# Reshaping a nanobody against a bacterial VapC45 PIN-like domain protein

Target, a VapC45 PIN-like domain-containing protein: MKLLVDNNLAPRLGRGLGALFDGIHEVVHIKDKFGTGSLPDEAWIEALGKEGGWCVLSADRRIAAKKPSRDLFLRSNLIGFFPLPAVTRLPLTSLTARILYLWPVLETTAGAMDRGCFEVGIKGNRLRPIA

Starting nanobody (VHH): EVQLVESGGGLVQPGGSLRLSCAASGVNPDFSSMGWFRQAPGKGREFVATHKWSSDGSRTNYADSVKGRFTISRDNAGNSVYLQMNSLRAEDTAVYYCLFADAIAARYGEEYLYWGQGTQVTVSS

Here is the predicted structure of the unmutated complex.
């Protein structure tokens, strides 16, 4: 799985997961991939779409909620994982543990789907599809 | 009710071959993915291969560890998926689970992933 961690989540989350999965999965924070975290959504969405095979972890649920950004995201064949505020407010260790607990369903979704937007909740072992 | 039934597992020597089958019932195969995940003892479930139907035709994807050795195929009706496993190794020993993924259900916020019961593959000399 290739996973981009958006700028609204800590760089340490992306770097920690990248180190843990080195040689198995590619996990990178947007600042490390593009040299900046201040890209417009259109720019990094289109760049990932051209590379192909990317998933995105982002606290910005507006990407999935607003039709122009949702349509661009889906047309770019991206899979988005969008944590709810209850998840994004967790301490980094608890947030990381939640993502690791859900890793099997993230990987299943990435392997099985071409595109989609999926909500990450505070409990359970499932994702809620939202687009 | 969606049901997935795997078959074709067994005991085989290293370098041998097996063919897994999965039959899905209660599904609409249009715009769907079928595939295989596996779980070795004491490990998490990991991706093996998928066959996806989309508006652009069909696509297959493989885990790097199985590329060139495993081939996924799907019947014309789309209700069955097969995994031809060649050049088997000890590290391929696992329970293999069939997956059905419904892209239309996911679009409408419905349950989109379904699993079979699993079939054991053991590679041992």
């Amino acid at each position: 799985m290739k996973l981009l961690v958006d700028n609204n989540l800590a760089p340490r989350l992306g770097r920690g997961l990248g180190a843990l999965f080195d040689g198995i999965h590619e996990v990178v924070h947007i600042k490390d991939k593009f040299g900046t975290g201040s890209l417009p959504d259109e720019a990094w969405i289109e760049a990932l779409g051209k590379e192909g095979g990317w998933c995105v972890l982002s606290a910005d649920r507006r990407i999935a909620a607003k039709k122009p950004s949702r349509d661009l995201f889906l047309r770019s064949n991206l899979i988005g994982f969008f944590p709810l505020p209850a998840v994004t407010r967790l301490p980094l260790t608890s947030l990381t543990a939640r993502i690791l607990y859900l890793w099997p369903v993230l990987e299943t979704t990435a392997g099985a789907m071409d595109r989609g937007c999926f909500e990450v909740g505070i409990k359970g072992n499932r994702l809620r599809p939202i687009a | 009710e969606v049901q997935l039934v795997e078959s074709g597992g067994g005991l085989v020597q290293p370098g041998g071959s097996l063919r897994l089958s999965c039959a899905a019932s209660g599904v609409n195969p249009d715009f769907s993915s079928m595939g295989w995940f596996r779980q070795a003892p004491g490990k998490g479930r990991e991706f093996v291969a998928t066959h996806k139907w989309s508006s652009d035709g069909s696509r297959t994807n493989y885990a790097d560890s199985v590329k060139g050795r495993f081939t996924i195929s799907r019947d014309n009706a789309g209700n069955s998926v097969y995994l031809q496993m060649n050049s088997l190794r000890a590290e391929d020993t696992a329970v293999y689970y069939c997956l059905f993924a419904d892209a239309i259900a996911a679009r409408y916020g419905e349950e989109y992933l379904y699993w079979g019961q699993g079939t054991q593959v053991t590679v041992s000399s």

The site centered on a target helix carrying Thr108, Thr109, Gly111 and Ala112, and the following loop of Met113, Asp114 and Arg115. Nearby, the target's Phe118 and Pro129 offered a nonpolar patch. The starting binder met the helix with framework and CDR residues, the loop with CDR2, and the patch with CDR3.

Nobody measured binding here; the structures and outcomes all came from computational prediction. Numbering is sequential along each chain, not an antibody scheme, and every swap was in the binder.

## 1. A103E and A105L

In CDR3, Ala103 only grazed target Met113, and Ala105 had no consistent partner. Predicted binding dropped with these swaps, so the starting design stayed. The mutant could not be placed reliably on the target, leaving no contacts to explain the drop.

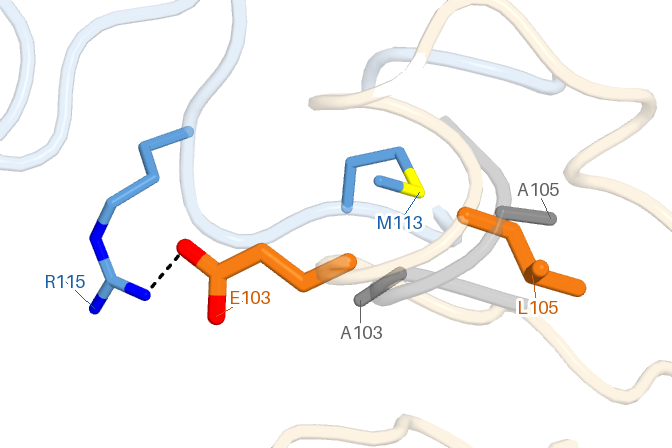
A103E and A105L near target Met113 and Arg115, with old side chains gray, new ones orange and target residues blue. Here and below, any dashes link polar atoms that lie close in one sampled model; some don't hold up in repeat predictions, and the text doesn't count them.

## 2. S54G and L99R

Ser54 in CDR2 brushed target Asp114, while Leu99 in CDR3 rested against target Thr108. This mutant was predicted to be a far weaker binder than the best design so far and was discarded. Its position was uncertain. A long, charged arginine may have fitted poorly against the helix, though the glycine could also have loosened CDR2.

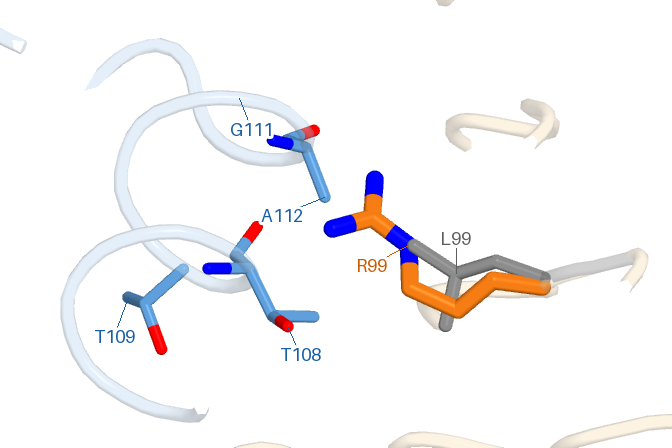
L99R, overlaid on the earlier pose, with target Thr108, Thr109, Gly111 and Ala112.

## 3. K52Q and E111Q

Lys52 in CDR2 hydrogen-bonded to the target backbone at Gly111 and Met113, touched Ala112 and formed a salt bridge with Asp114. Glu111 in CDR3 paired with target Arg126. According to the model, the swaps greatly decreased binding, and neither was kept. No dependable pose emerged. Removing both salt bridges without compensation may have cost too much.

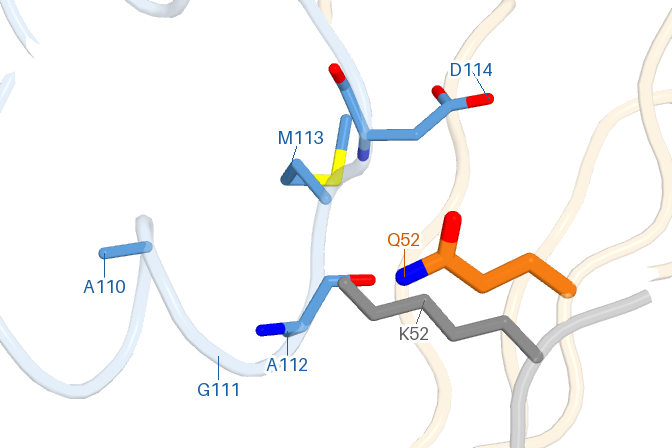
K52Q beside target residues Ala110 through Asp114.

## 4. K52A, G109D and Y112W

Lys52 still held the target backbone and Asp114. In CDR3, Gly109 skimmed target Pro129, while Tyr112 hydrogen-bonded to target Thr109 and lay against Phe118 and Pro129. Computed binding fell sharply, so these swaps were dropped. The model found no convincing placement, and the effects of lost bonds, added charge and a larger ring could not be separated.

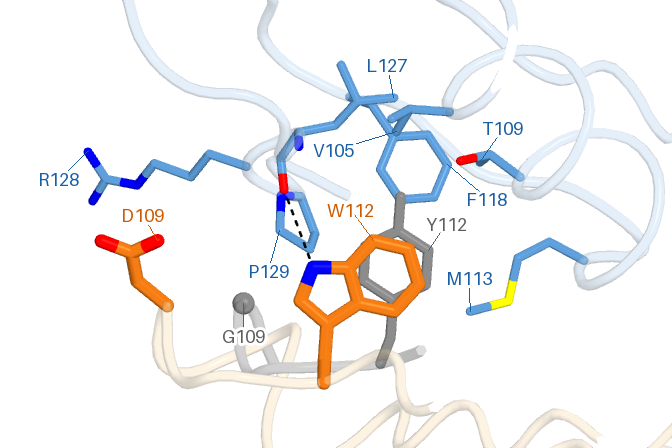
Y112W and G109D near target Thr109, Met113, Phe118 and Pro129.

## 5. S54I and E111R

Ser54 lightly touched target Asp114, and Glu111 was salt-bridged to target Arg126. This mutant was predicted to bind about as well as the best design so far, which stayed in place. Ile54 remained marginal and Arg111 found no steady partner, while binder Tyr112 gained packing against target Thr109 and Met113. The salt bridge was apparently dispensable, or the extra packing offset its loss.

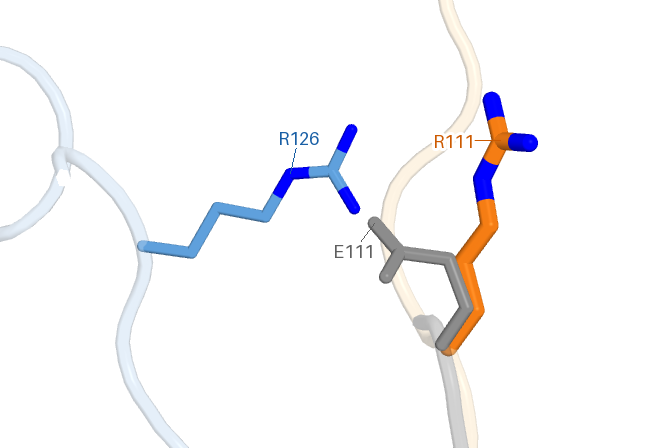
E111R with target Arg126.

## 6. S33T and L99D

Ser33 in CDR1 touched target Ala112 and hydrogen-bonded to its backbone; Leu99 leaned on target Thr108. In the model, these swaps decreased binding severely and were rejected. There was no trustworthy pose. Both charges had now fared badly at position 99, suggesting a need for a nonpolar residue, although neither was tested alone.

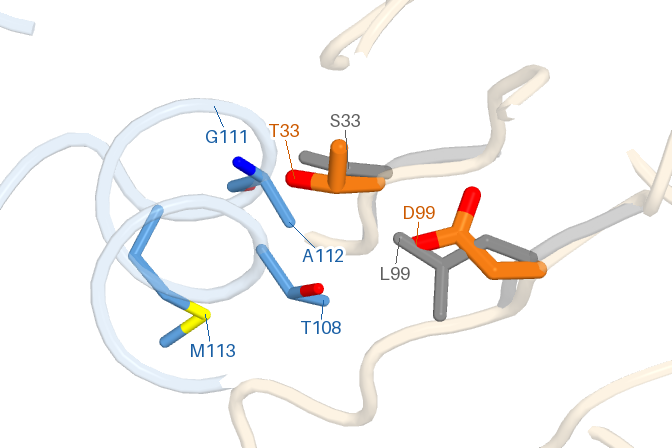
L99D and S33T, overlaid on the earlier pose, with target Thr108, Gly111, Ala112 and Met113.

## 7. K52L, A103E and R107Y

Lys52 had its bonds to the target backbone and Asp114, whereas Ala103 and Arg107 in CDR3 scarcely reached target Met113 and Ala131, respectively. Predicted binding rose, and this became the best design so far.

Leu52 lay against target Asp114. Glu103 packed against target Met113 and Arg115, formed a salt bridge with Arg115 and hydrogen-bonded to the backbone of Asp114, despite that residue's like charge. Tyr107 reached target Arg70 and Leu74, with a backbone hydrogen bond to Arg70. Binder Ala106 and Tyr112 also picked up target Phe118 and Met113, respectively. The broader CDR3 footprint probably outweighed the lost lysine bonds. A103E had also been in the first mutant, so it was no guarantee of improvement.

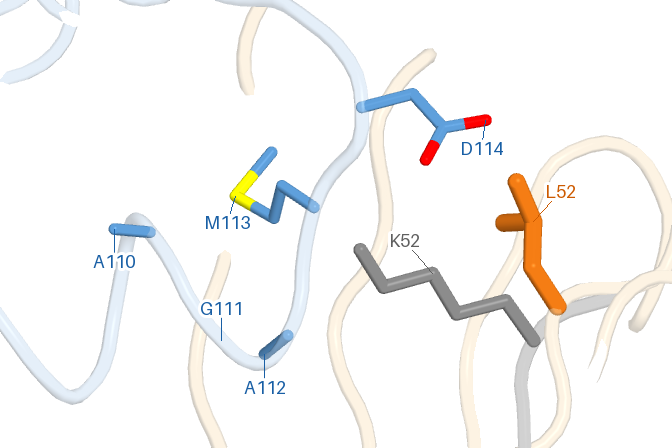
K52L beside target residues Ala110 through Asp114.

## 8. S33G and Y108R

Ser33 hydrogen-bonded to the backbone of target Ala112, and Tyr108 in CDR3 grazed target Ala131. This mutant was predicted to be a stronger binder than the best design so far, and both swaps were carried forward.

Neither new residue made much contact. However, binder Thr50 and Leu52 gained packing against target Ala112, and Leu52 also met Met113. Binder Arg59 no longer sat near the like charge of target Arg115, while Glu103 lost its hydrogen bond to the target backbone. Glycine may have let CDR2 settle closer, though its effect was not isolated.

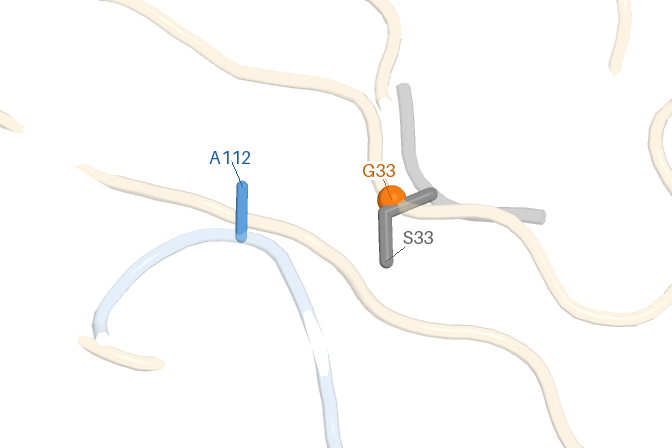
S33G with target Ala112.

## 9. R59N, R108T and Y112G

Arg59 in CDR2 formed a salt bridge with target Asp114, and Arg108 brushed target Ala131. Tyr112 hydrogen-bonded to target Thr109 and spanned it, Met113, Phe118 and Pro129. Modelled binding dropped steeply, and the swaps were set aside. No reliable complex was predicted. Deleting the well-packed ring was a plausible cause, perhaps compounded by losing the salt bridge.

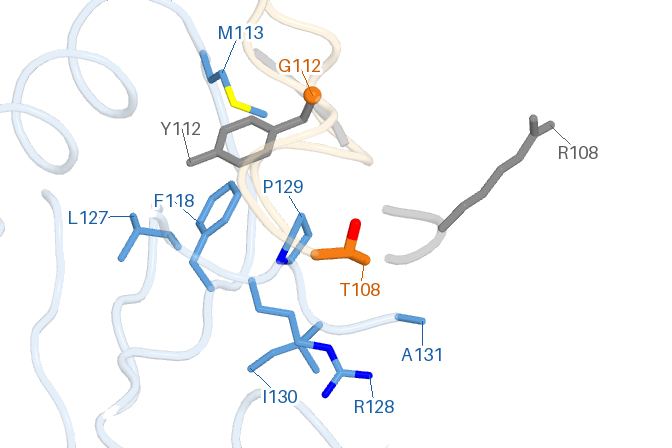
Y112G and R108T, overlaid on the earlier pose, with target Met113, Phe118, Pro129 and Ala131.

## 10. F31Y and T50I

Phe31 in CDR1 had no lasting contact. Thr50 in CDR2 touched target Gly111 and Ala112 and hydrogen-bonded to the Gly111 backbone. The mutant came out as a stronger predicted binder and replaced the best design so far.

Tyr31 just reached target Arg115. Ile50 kept the contact with target Ala112 without the hydrogen bond, while Leu52 lost its own Ala112 contact. Isoleucine may have suited the alanine methyl group better, but the contacts did not clearly explain the gain.

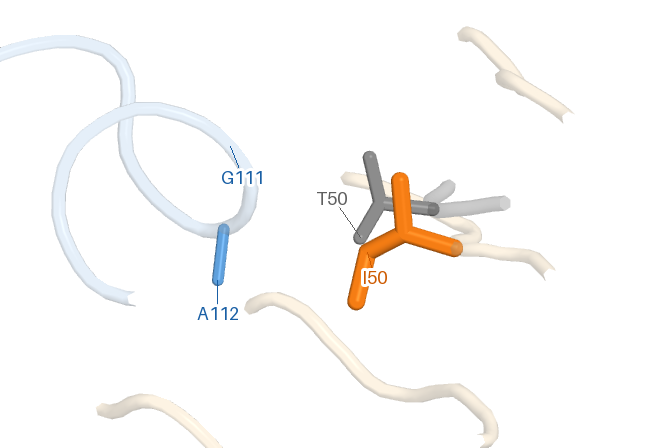
T50I with target Gly111 and Ala112.

## 11. L52K and Y112W

Leu52 rested on target Met113, and Tyr112 covered the nonpolar patch while bonding to target Thr109. According to the model, these swaps greatly decreased binding, so neither was retained.

Lys52 touched target Met113 and Asp114 but sat near positive Arg115 without regaining its original bonds. Trp112 kept the packing but lost the hydrogen bond. Binder Ser54 also lost a hydrogen bond to target Asp114, and Ala106 came off target Pro129. Charge repulsion and an oversized ring could both have contributed.

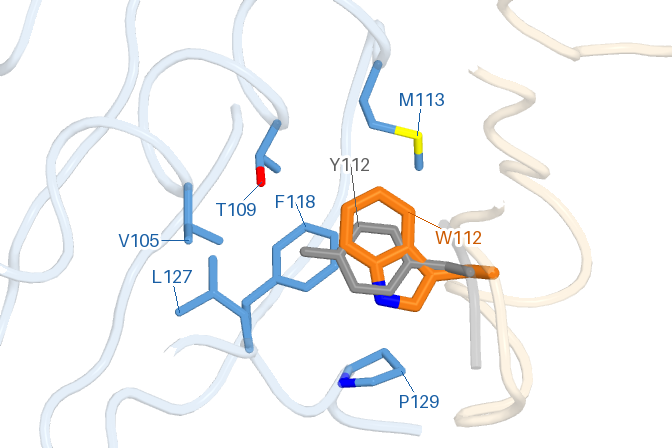
Y112W among target Thr109, Met113, Phe118 and Pro129.

## 12. Y107W and R108G

Tyr107 engaged target Arg70 and Leu74, while Arg108 skimmed target Ala131. This mutant was computed to bind far more weakly than the best design so far and was discarded.

The pose shifted: Trp107 lay against target Arg115, and Gly108 had no steady contact. Binder Glu103 lost its packing on that arginine, and Ser54 its bond to target Asp114. A bulkier ring beside a flexible glycine may have rearranged CDR3.

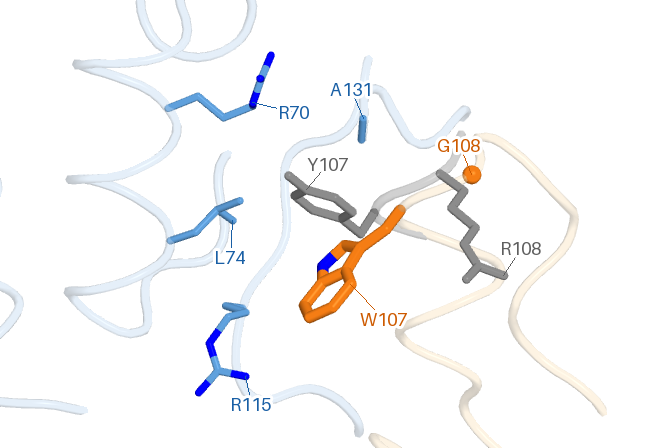
Y107W and R108G with target Arg70, Leu74, Arg115 and Ala131.

## 13. I50V, S55M and Y112F

Ile50 touched target Ala112, Ser55 in CDR2 hydrogen-bonded to target Arg115, and Tyr112 held target Thr109 and the patch. The model had these swaps decreasing binding, and they were not kept.

Val50 still met Ala112, and Met55 packed against Arg115 without the hydrogen bond. Phe112 retained target Met113, Phe118 and Pro129 but lost Thr109. Binder Ala101 gained target Met113, while Ala106 lost Pro129. The missing hydroxyl groups were a likely reason for the decline.

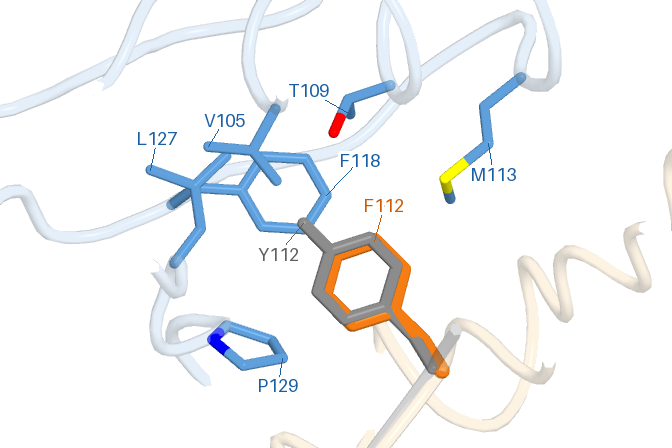
Y112F among target Thr109, Met113, Phe118 and Pro129.

## 14. A101W and A106I

In CDR3, Ala101 sat against target Ala112, and Ala106 against target Phe118 and Pro129. Expected binding fell a long way, so both alanines stayed. The mutant had no well-defined placement. Probably at least one of these spots lacked room for a larger side chain.

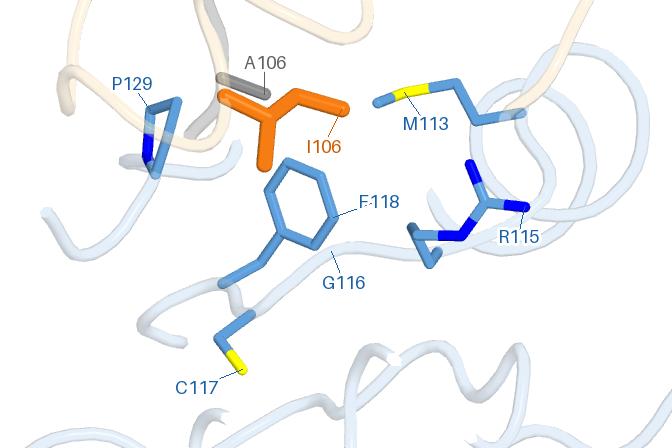
A106I, overlaid on the earlier pose, with target Met113, Arg115, Phe118 and Pro129.

## 15. D102Y and G109F

In CDR3, Asp102 grazed target Met113, and Gly109 brushed target Pro129 and Ala131. This mutant was predicted to be much weaker than the best design so far and was rejected. With no reliable pose, contacts could not explain why; the original residues may have supported the loop's shape.

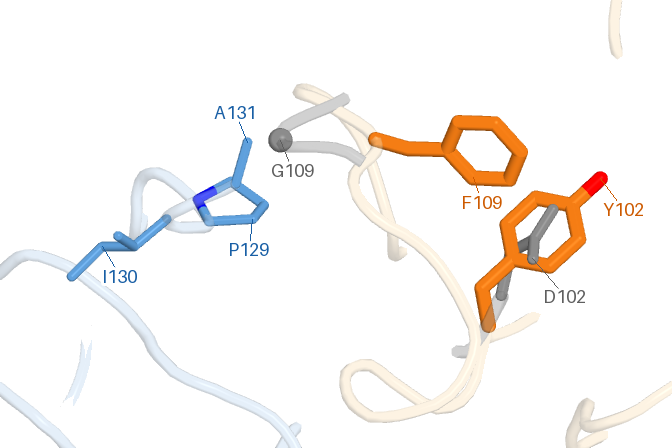
G109F and D102Y, overlaid on the earlier pose, with target Pro129, Ile130 and Ala131.

## 16. Y107H and Y112P

Tyr107 held target Arg70 and Leu74, and Tyr112 spanned target Thr109, Met113, Phe118 and Pro129. According to the model, the swaps sharply decreased binding, and neither was adopted.

His107 kept only Leu74, and Pro112 only Met113 and Pro129. Binder Ala106 and Leu113 also lost target Pro129 and Thr108, respectively. The smaller side chains probably covered too little surface, and proline may have distorted the backbone.

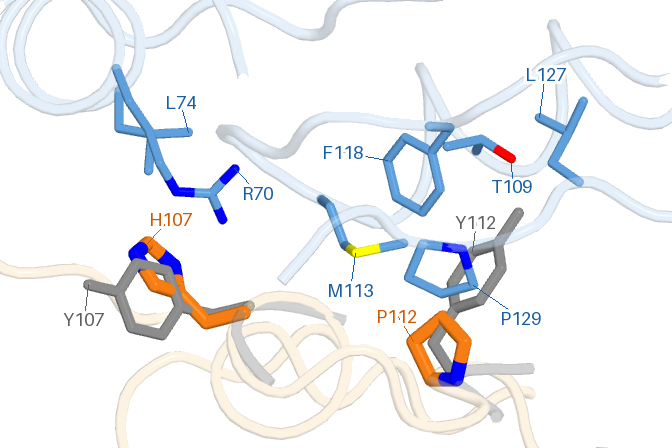
Y112P and Y107H with target Arg70, Leu74, Thr109, Met113, Phe118 and Pro129.

## The resulting design and what the target wants

The overall best was mutant 10: EVQLVESGGGLVQPGGSLRLSCAASGVNPDYSGMGWFRQAPGKGREFVAIHLWSSDGSRTNYADSVKGRFTISRDNAGNSVYLQMNSLRAEDTAVYYCLFADEIAAYRGEEYLYWGQGTQVTVSS

It carried F31Y, S33G, T50I, K52L, A103E, R107Y and Y108R, and was predicted to bind far better than the start, with a confidently modelled interface.

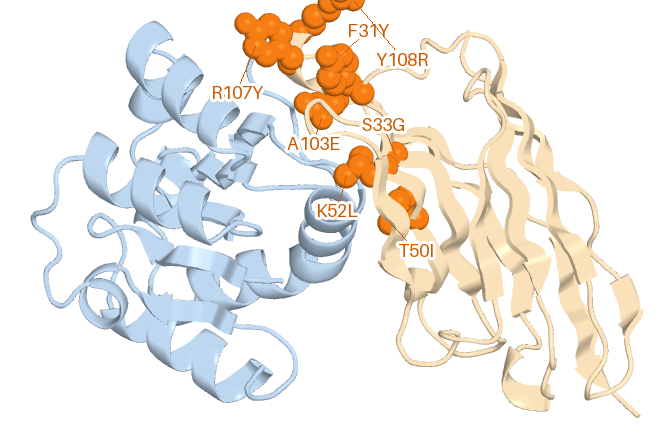
The final complex, with the target pale blue, the binder pale orange and side chains that differ from the start as orange spheres.

Because swaps always came in groups, preferences at single positions remain inferences. The predictions favored nonpolar cover for the target helix: binder Phe37, Leu99 and Leu113 on Thr108, and Ile50 and Ala101 on Ala112, with Leu52 on neighboring Met113. They favored tyrosine at binder position 112, joining target Thr109 to the Phe118 and Pro129 patch, and at 107, reaching target Arg70 and Leu74. The target's charged loop suited polar partners, with binder Ser54 and Arg59 for Asp114, and Ser55 and Glu103 for Arg115.

The predictions also favored keeping binder positions 33, 101, 106 and 109 small. They argued against charge at 99 and against replacing either interface tyrosine, even with another aromatic residue.